Fitting an antibody to a bacterial zinc-finger domain

A protein surface that mixes oily side chains, charges and exposed backbone poses an awkward chemical problem. Covering the oily parts releases water, but any polar group buried along with them needs a new partner. Here the surface belonged to a bacterial transcription factor zinc-finger domain-containing protein, and the binder was an antibody Fv.

Target sequence: MVRMRLPELETKCWMCWGSGKIASEDHGGGMECPECGGVGWLPTADGRRLLDFVQRHLGIVEEGEDNETL

Starting antibody: VH: EVQLVQSGAELKKPGESLKISCKASGYTSPKDQIVWVRQMPGEGLEWMGSITISYRVLRYSLSFEGRVTFSVDKSTTTAYLQWSSLKVSDSAIYYCARGPVDEDNYIPFDPWGQGTLVTVSS VL: DIVMTQSPSSLSASVGDRVTITCRASQSIGNYLNWYQQKPGKAPKVLIYAASRLHSGIPSRFSGSGSGSHFTLTISSLQPEDFATYYCQEDSSSNIVTFGQGTKVEIK

A model of the two together, with the target as the first chain:
């Protein structure tokens, strides 16, 4: 059986280039990257689709979907 | 279609300051960054670092941090590479290029400027 | 730091030959590997990005393969205009962008 490859789910953050930290003319190094929140990576379109799928199907309650059975 | 046009060749003496330019023309994105690459005579390519045009976020290679300064004039979309005190060992060709943006999964350095020859000799 | 090692440092080949250049990374870089061509007196030009994707306008005789730490650039039928130096370049690390030392291809 042939194993299938997953699509790329993340890409390097365009602002910090993977470090999670930035420097600028107005700020020294070591500031947490505001674009990625310090992670260094951002989801691709495929990654966002997978994340949305997981969130929909793994018990996240939205928009007044109260637990009516309890 | 972005084009990068660099300033002309420089002949300098050790200890002099220098500022060379890389002007972006055509369409530019707020997220565009300019990377700087050195090529010493007869040698390969060395990444020096980058600066974003709109956000002015700086990255320096460890080999170049503290030795050069990157800046940008946002109104003219021109990036600058600057030395406060040149050494003979700074003699090289210096390229600018547009670095990757996050709008695509991954983009190489494209386009490149034509290069600026810097010659430092006594 | 990531060290990029190209092989060979130089080669001579005839028009029509199949040419293969390799690039090895000192650690896994996924597919964050680009190939550039540089002719004497000219700026580099991108050929291949993301290890195997042909950049727009590049002839189909150029191809890239590999992932992880071992990559190849192949020219299926060498042309006279392919005389140049070829560089691999990694972009997997937040702090460092590294070029290979280059491979000079001479046409004979």
């Amino acid at each position: 059986m042939v194993r299938m490859r997953l699509p790329e789910l993340e890409t390097k953050c365009w602002m910090c280039w993977g470090s999670g930290k930035i420097a600028s003319e107005d700020h020294g190094g070591g500031m947490e990257c505001p674009e990625c929140g310090g992670v260094g990576w951002l989801p691709t379109a495929d990654g966002r689709r997978l994340l949305d799928f997981v969130q929909r199907h793994l018990g996240i309650v939205e928009e007044g979907e109260d637990n009516e059975t309890l | 279609e972005v084009q990068l046009v660099q300033s002309g060749a420089e002949l300098k003496k050790p200890g002099e300051s220098l500022k060379i330019s890389c002007k972006a023309s055509g369409y530019t994105s707020p997220k565009d960054q300019i990377v700087w690459v050195r090529q010493m005579p007869g040698e390969g390519l060395e990444w020096m670092g980058s600066i974003t045009i709109s956000y002015r976020v700086l990255r320096y290679s460890l080999s170049f941090e503290g030795r050069v300064t990157f800046s940008v004039d946002k109104s003219t979309t021109t990036a600058y590479l600057q030395w406060s005190s040149l050494k003979v060992s700074d003699s090289a060709i210096y390229y600018c290029a547009r670095g990757p943006v996050d709008e695509d999964n991954y983009i190489p350095f494209d386009p490149w400027g034509q290069g600026t020859l810097v010659t430092v000799s006594s | 730091d990531i060290v990029m090692t190209q092989s060979p440092s130089s080669l001579s080949a005839s028009v029509g030959d199949r040419v293969t250049i390799t690039c090895r990374a000192s650690q896994s870089i996924g597919n964050y590997l680009n190939w550039y061509q540089q002719k004497p007196g000219k700026a580099p030009k991108v050929l291949i990005y993301a290890a195997s994707r042909l950049h727009s306008g590049i002839p189909s005789r150029f191809s890239g393969s590999g992932s992880g730490s071992h990559f190849t650039l192949t020219i299926s039928s060498l042309q006279p205009e392919d005389f140049a130096t070829y560089y691999c370049q990694e972009d997997s690390s937040s702090n460092i962008v590294t070029f290979g030392q280059g491979t000079k291809v001479e046409i004979k």

Antibody residues are marked HC (heavy chain) or LC (light chain) and numbered sequentially along each chain, not by an antibody scheme. Every structure and every effect on binding came from computation, not from an experiment. A script made each trial's changes to the reference, the best design so far, which was replaced only after a predicted gain.

1. Changing HC Val57 to Arg and LC Ser93 to Ala was computed to be unfavorable. Neither the starting antibody nor the variant could be placed reliably on the target, so contacts could not explain why.

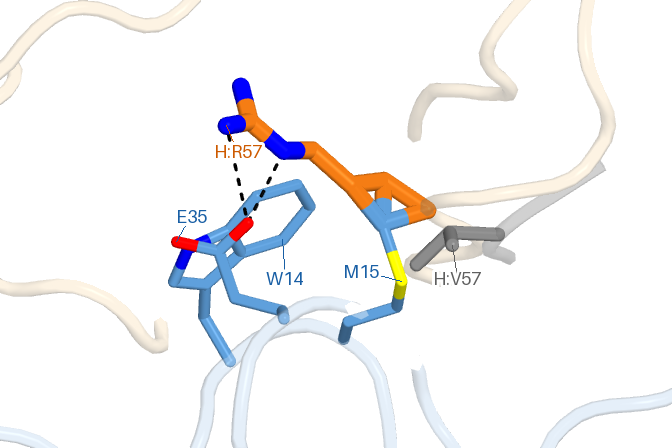
HC Val57 to Arg near target Trp14, Met15 and Glu35, with the old binder overlaid on the new pose (old side chain gray, new orange, target blue). Dashes in these pictures mark polar contacts in a single prediction; the discussion ignores those that don't recur across predictions.

2. HC Arg56 to Ser with LC Ser94 to Asp left predicted affinity about the same. The pair made the antibody more negative, but its position on the target remained uncertain.

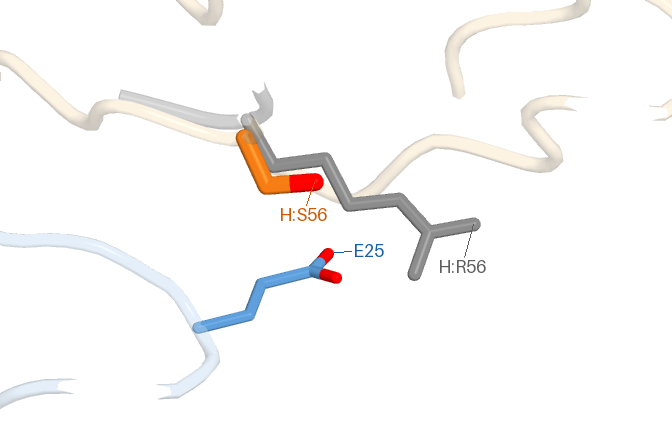
HC Arg56 to Ser, with target Glu25.

3. With HC Gln33 to Ile and HC Val57 to Met, computed binding went down. A polar amide became a hydrocarbon and a short side chain grew longer, again without a trustworthy pose to interpret.

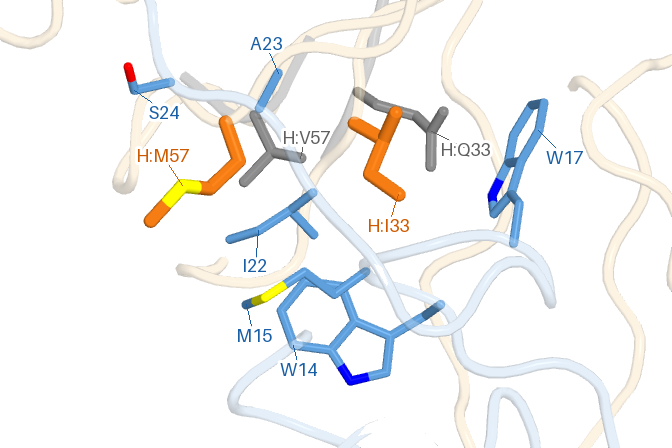
HC Val57 to Met and HC Gln33 to Ile, with target Trp14, Met15, Trp17 and Ile22.

4. HC Pro100 to Gly brought a predicted gain and became the reference. The antibody now had an interpretable pose, although this glycine, in the third HC binding loop, made no lasting contact with the target. Removing proline's rigid ring may have let the loop settle differently.

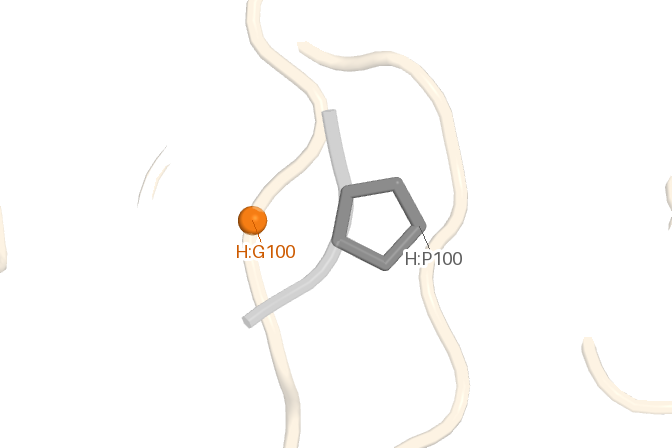
HC Pro100 to Gly, with the old binder overlaid on the new pose.

5. After HC Lys31 to Leu, predicted affinity was lower. The lysine, in the first HC loop, had rested against target Trp14, and the variant's pose was uncertain. Lysine's long, flexible chain may fit beside that ring better than a branched one.

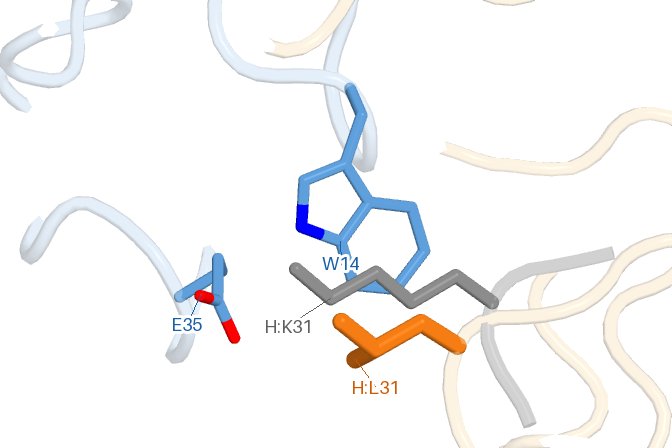
HC Lys31 to Leu, with target Trp14 and Glu35.

6. HC Arg59 to Phe and HC Asn105 to Val produced a predicted loss. The arginine had lain against target Trp17 and the asparagine against target Thr11. With two hydrophobic replacements, no dependable pose emerged, and either could have been responsible.

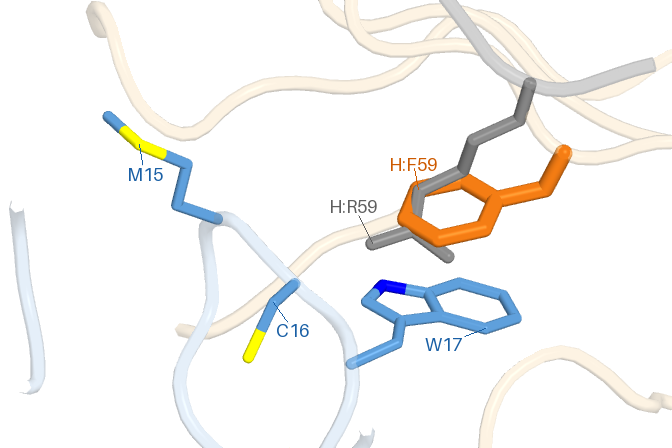
HC Arg59 to Phe, with target Met15, Cys16 and Trp17.

7. HC Tyr55 to Thr plus LC Ser94 to Leu was computed to be unfavorable. The tyrosine had covered target Trp14 and Met15, while the serine only grazed target Cys16, Trp17 and Ser19. Lost aromatic cover or crowding by leucine could explain this, but the variant could not be positioned reliably.

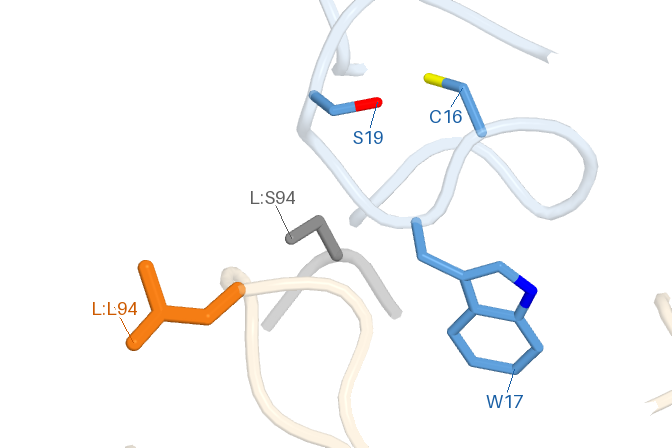
LC Ser94 to Leu, overlaid on the earlier pose, with target Cys16, Trp17 and Ser19.

8. With LC Ser94 to Thr and LC Asn95 to Asp, computed binding went up, and both changes were kept. In the third LC loop, the threonine settled against target Ser19, while position 95 still made no steady contact. HC Asn105 traded packing on target Thr11 for a hydrogen bond to it, bonded to the backbone of target Pro43 and touched target Leu42. These additions may have outweighed a lost hydrogen bond from LC Tyr32 to target Thr11.

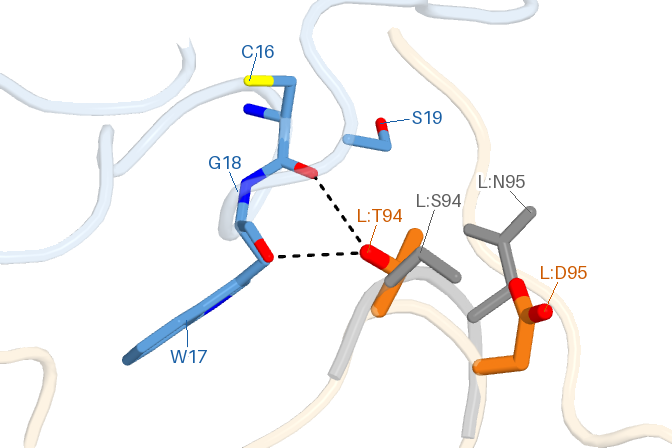
LC Ser94 to Thr and LC Asn95 to Asp, with target Cys16, Trp17, Gly18 and Ser19.

9. HC Arg56 to Ser, this time alone, caused a large predicted loss. The arginine, in the second HC loop, had formed a salt bridge with target Glu25, which a short, neutral serine cannot replace, and the pose became uncertain. The same change may have gone unnoticed in trial 2 because there was no settled interface to disrupt.

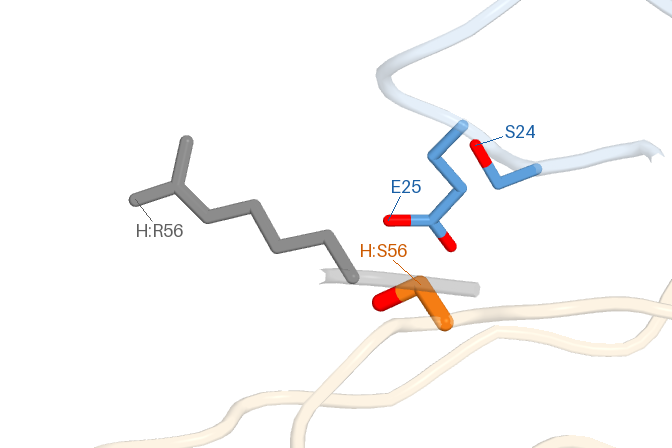
HC Arg56 to Ser, with target Ser24 and Glu25.

10. HC Thr52 to Ile with HC Val101 to Ala left computed binding essentially level, so neither was kept. Isoleucine reached target Trp14, Met15 and Trp17, where threonine had made no stable contact, and alanine still touched Trp14 as valine had. However, HC Val57 came away from target Met15 and HC Glu103 from target Ala45, perhaps offsetting the new packing.

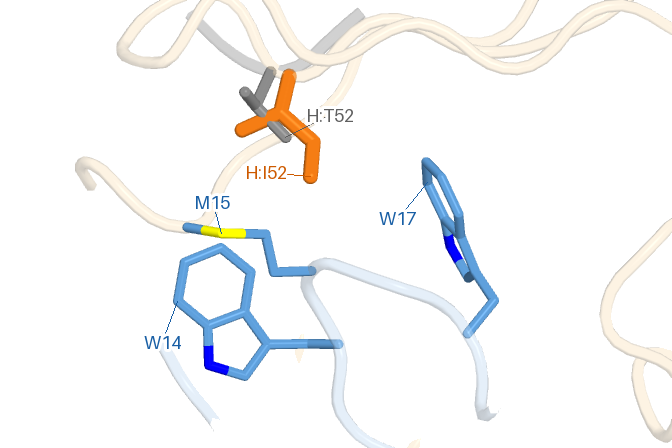
HC Thr52 to Ile, with target Trp14, Met15 and Trp17.

11. Following HC Tyr55 to Leu and HC Asn105 to Ser, predicted affinity was much lower. The changes removed both the ring over target Trp14 and Met15 and the amide bonded to target Thr11 and Pro43. The smaller replacements may have lacked the reach, though the pose was unreliable and their effects could not be separated.

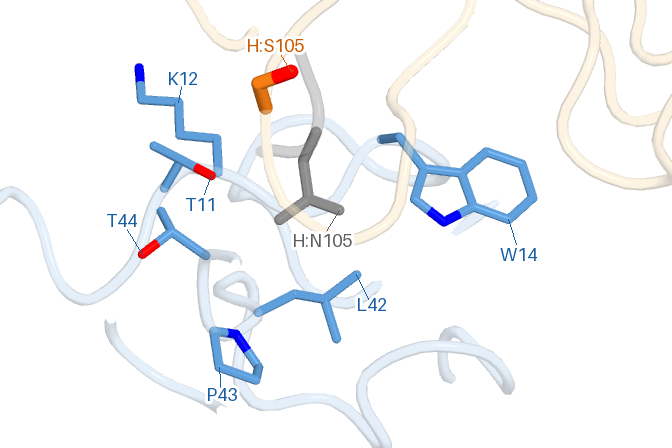
HC Asn105 to Ser, overlaid on the earlier pose, with target residues including Thr11, Leu42 and Pro43.

12. HC Gly100 to Glu and LC Ile96 to Thr were together computed to be favorable and entered the reference. Neither position held on to the target before or after, so contacts did not explain the result. It did suggest that glycine's flexibility was not essential at HC position 100.

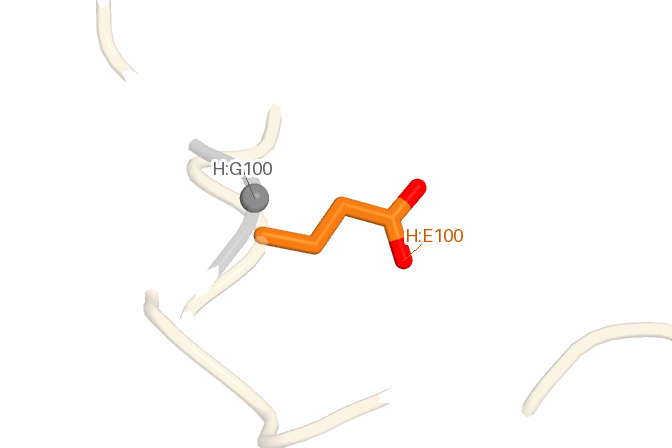
HC Gly100 to Glu, with no target residue near enough to draw.

13. LC Ser92 to Arg made no clear difference to predicted affinity and was dropped. The residue's hydrogen bond to target Lys12 survived, as it came from the antibody's backbone. Arginine also leaned on target Trp41, but restraining such a flexible chain may have cost what that contact offered.

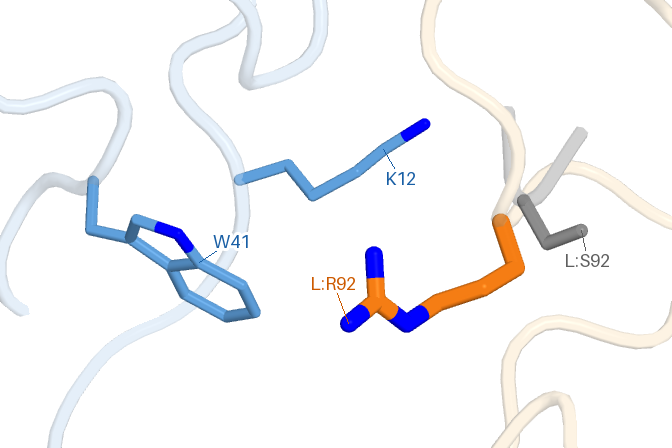
LC Ser92 to Arg, with target Lys12 and Trp41.

14. With LC Tyr32 to His and LC Ser92 to Leu, computed binding went down sharply. The tyrosine, in the first LC loop, had pressed against target Lys12 and bonded to its backbone, whereas histidine touched target Thr11 instead. Leucine met target Trp41 but lost position 92's backbone bond to Lys12, and HC Glu103 slipped off target Ala45. The loosened hold on Lys12 was a likely cause.

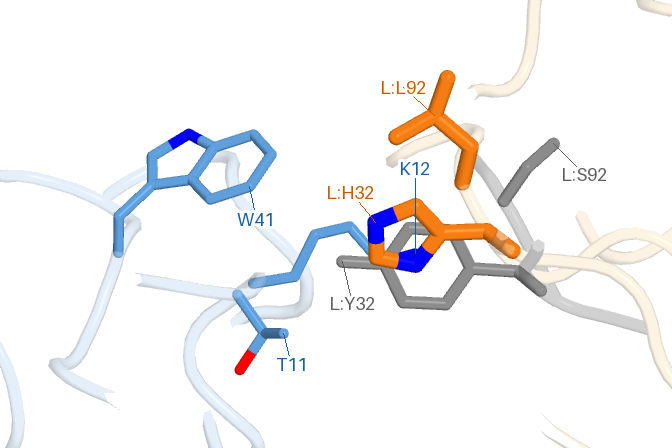
LC Tyr32 to His and LC Ser92 to Leu, with target Thr11, Lys12 and Trp41.

15. After HC Thr52 to Ile and LC Thr94 to Ser, predicted affinity was higher, and both were carried forward. Isoleucine again covered target Trp14, Met15 and Trp17, while HC Val57 left Met15. The serine lay against target Trp17 and Ser19, where threonine had met Gly18 and Ser19. HC Gln33 also gained hydrogen bonds to target Trp17 and the Trp14 backbone, and packed against Trp17. Since the isoleucine had brought no net benefit in trial 10, its value probably depended on the surrounding residues.

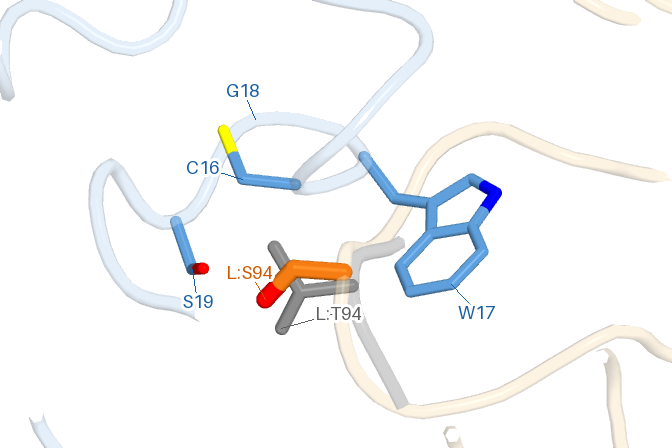
LC Thr94 to Ser, with target Cys16, Trp17, Gly18 and Ser19.

16. LC Tyr32 to Arg with LC Asp91 to Glu gave a predicted loss. Arginine still lay against target Lys12 but lacked tyrosine's bond to its backbone. Glutamate only brushed that lysine, losing the bond made by the aspartate's backbone. HC Val57 regained target Met15, apparently too little to compensate.

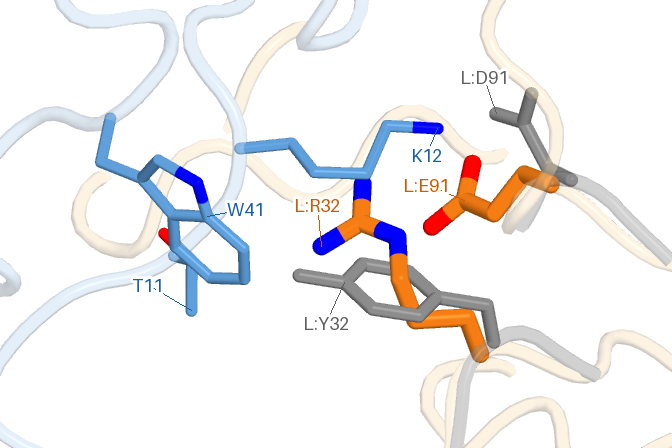
LC Tyr32 to Arg and LC Asp91 to Glu, with target Thr11, Lys12 and Trp41.

17. HC Gln33 to Tyr was computed to be unfavorable. Tyrosine kept the same kinds of contact with target Trp17 and the Trp14 backbone, so these did not explain the difference. Its larger ring may have fitted the space less comfortably.

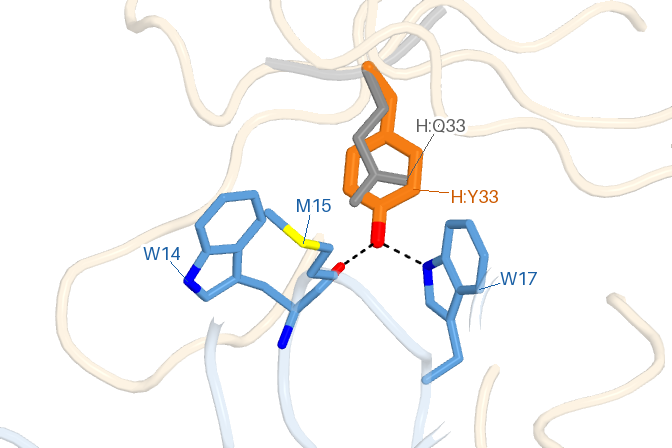
HC Gln33 to Tyr, with target Trp14, Met15 and Trp17.

The best design came from trial 15, with a confidently modelled interface and much higher predicted affinity than the start. Its net changes were HC Thr52 to Ile, HC Pro100 to Glu, LC Asn95 to Asp and LC Ile96 to Thr.

Final antibody: VH: EVQLVQSGAELKKPGESLKISCKASGYTSPKDQIVWVRQMPGEGLEWMGSIIISYRVLRYSLSFEGRVTFSVDKSTTTAYLQWSSLKVSDSAIYYCARGEVDEDNYIPFDPWGQGTLVTVSS VL: DIVMTQSPSSLSASVGDRVTITCRASQSIGNYLNWYQQKPGKAPKVLIYAASRLHSGIPSRFSGSGSGSHFTLTISSLQPEDFATYYCQEDSSSDTVTFGQGTKVEIK

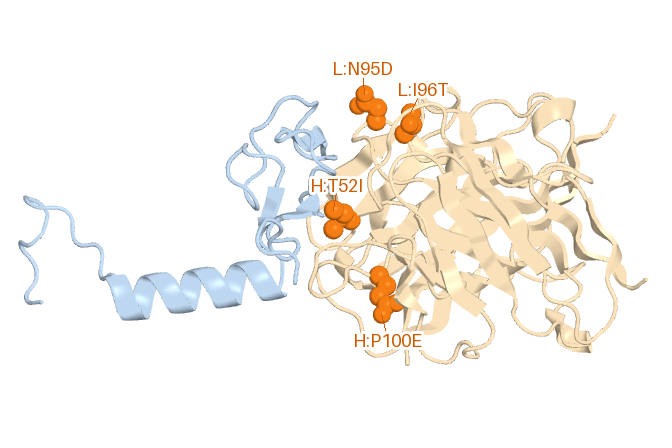
The final complex, with the target pale blue, the antibody pale orange and side chains that differ from the start as orange spheres.

Against this target, the predictions favored closely fitted cover over Trp14, Met15 and Trp17. That came from aliphatic HC Ile52, aromatic HC Tyr55 and the long chains of HC Lys31 and HC Arg59, with the HC Gln33 amide adding hydrogen bonds and a small LC Ser94 alongside.

Around that patch, they favored polar anchors: positive HC Arg56 for target Glu25, the HC Asn105 amide for target Thr11 and Pro43, and LC Tyr32 plus the backbone of LC residues 91 to 93 for target Lys12. Loop positions without direct contacts mattered too, notably HC 100, where proline was disfavored.

The predictions argued against removing the salt bridge, disturbing the hydrogen bonds to target Lys12, or placing leucine at HC 31 or tyrosine at HC 33. Added contact with target Trp41 brought no predicted gain in either trial that made it.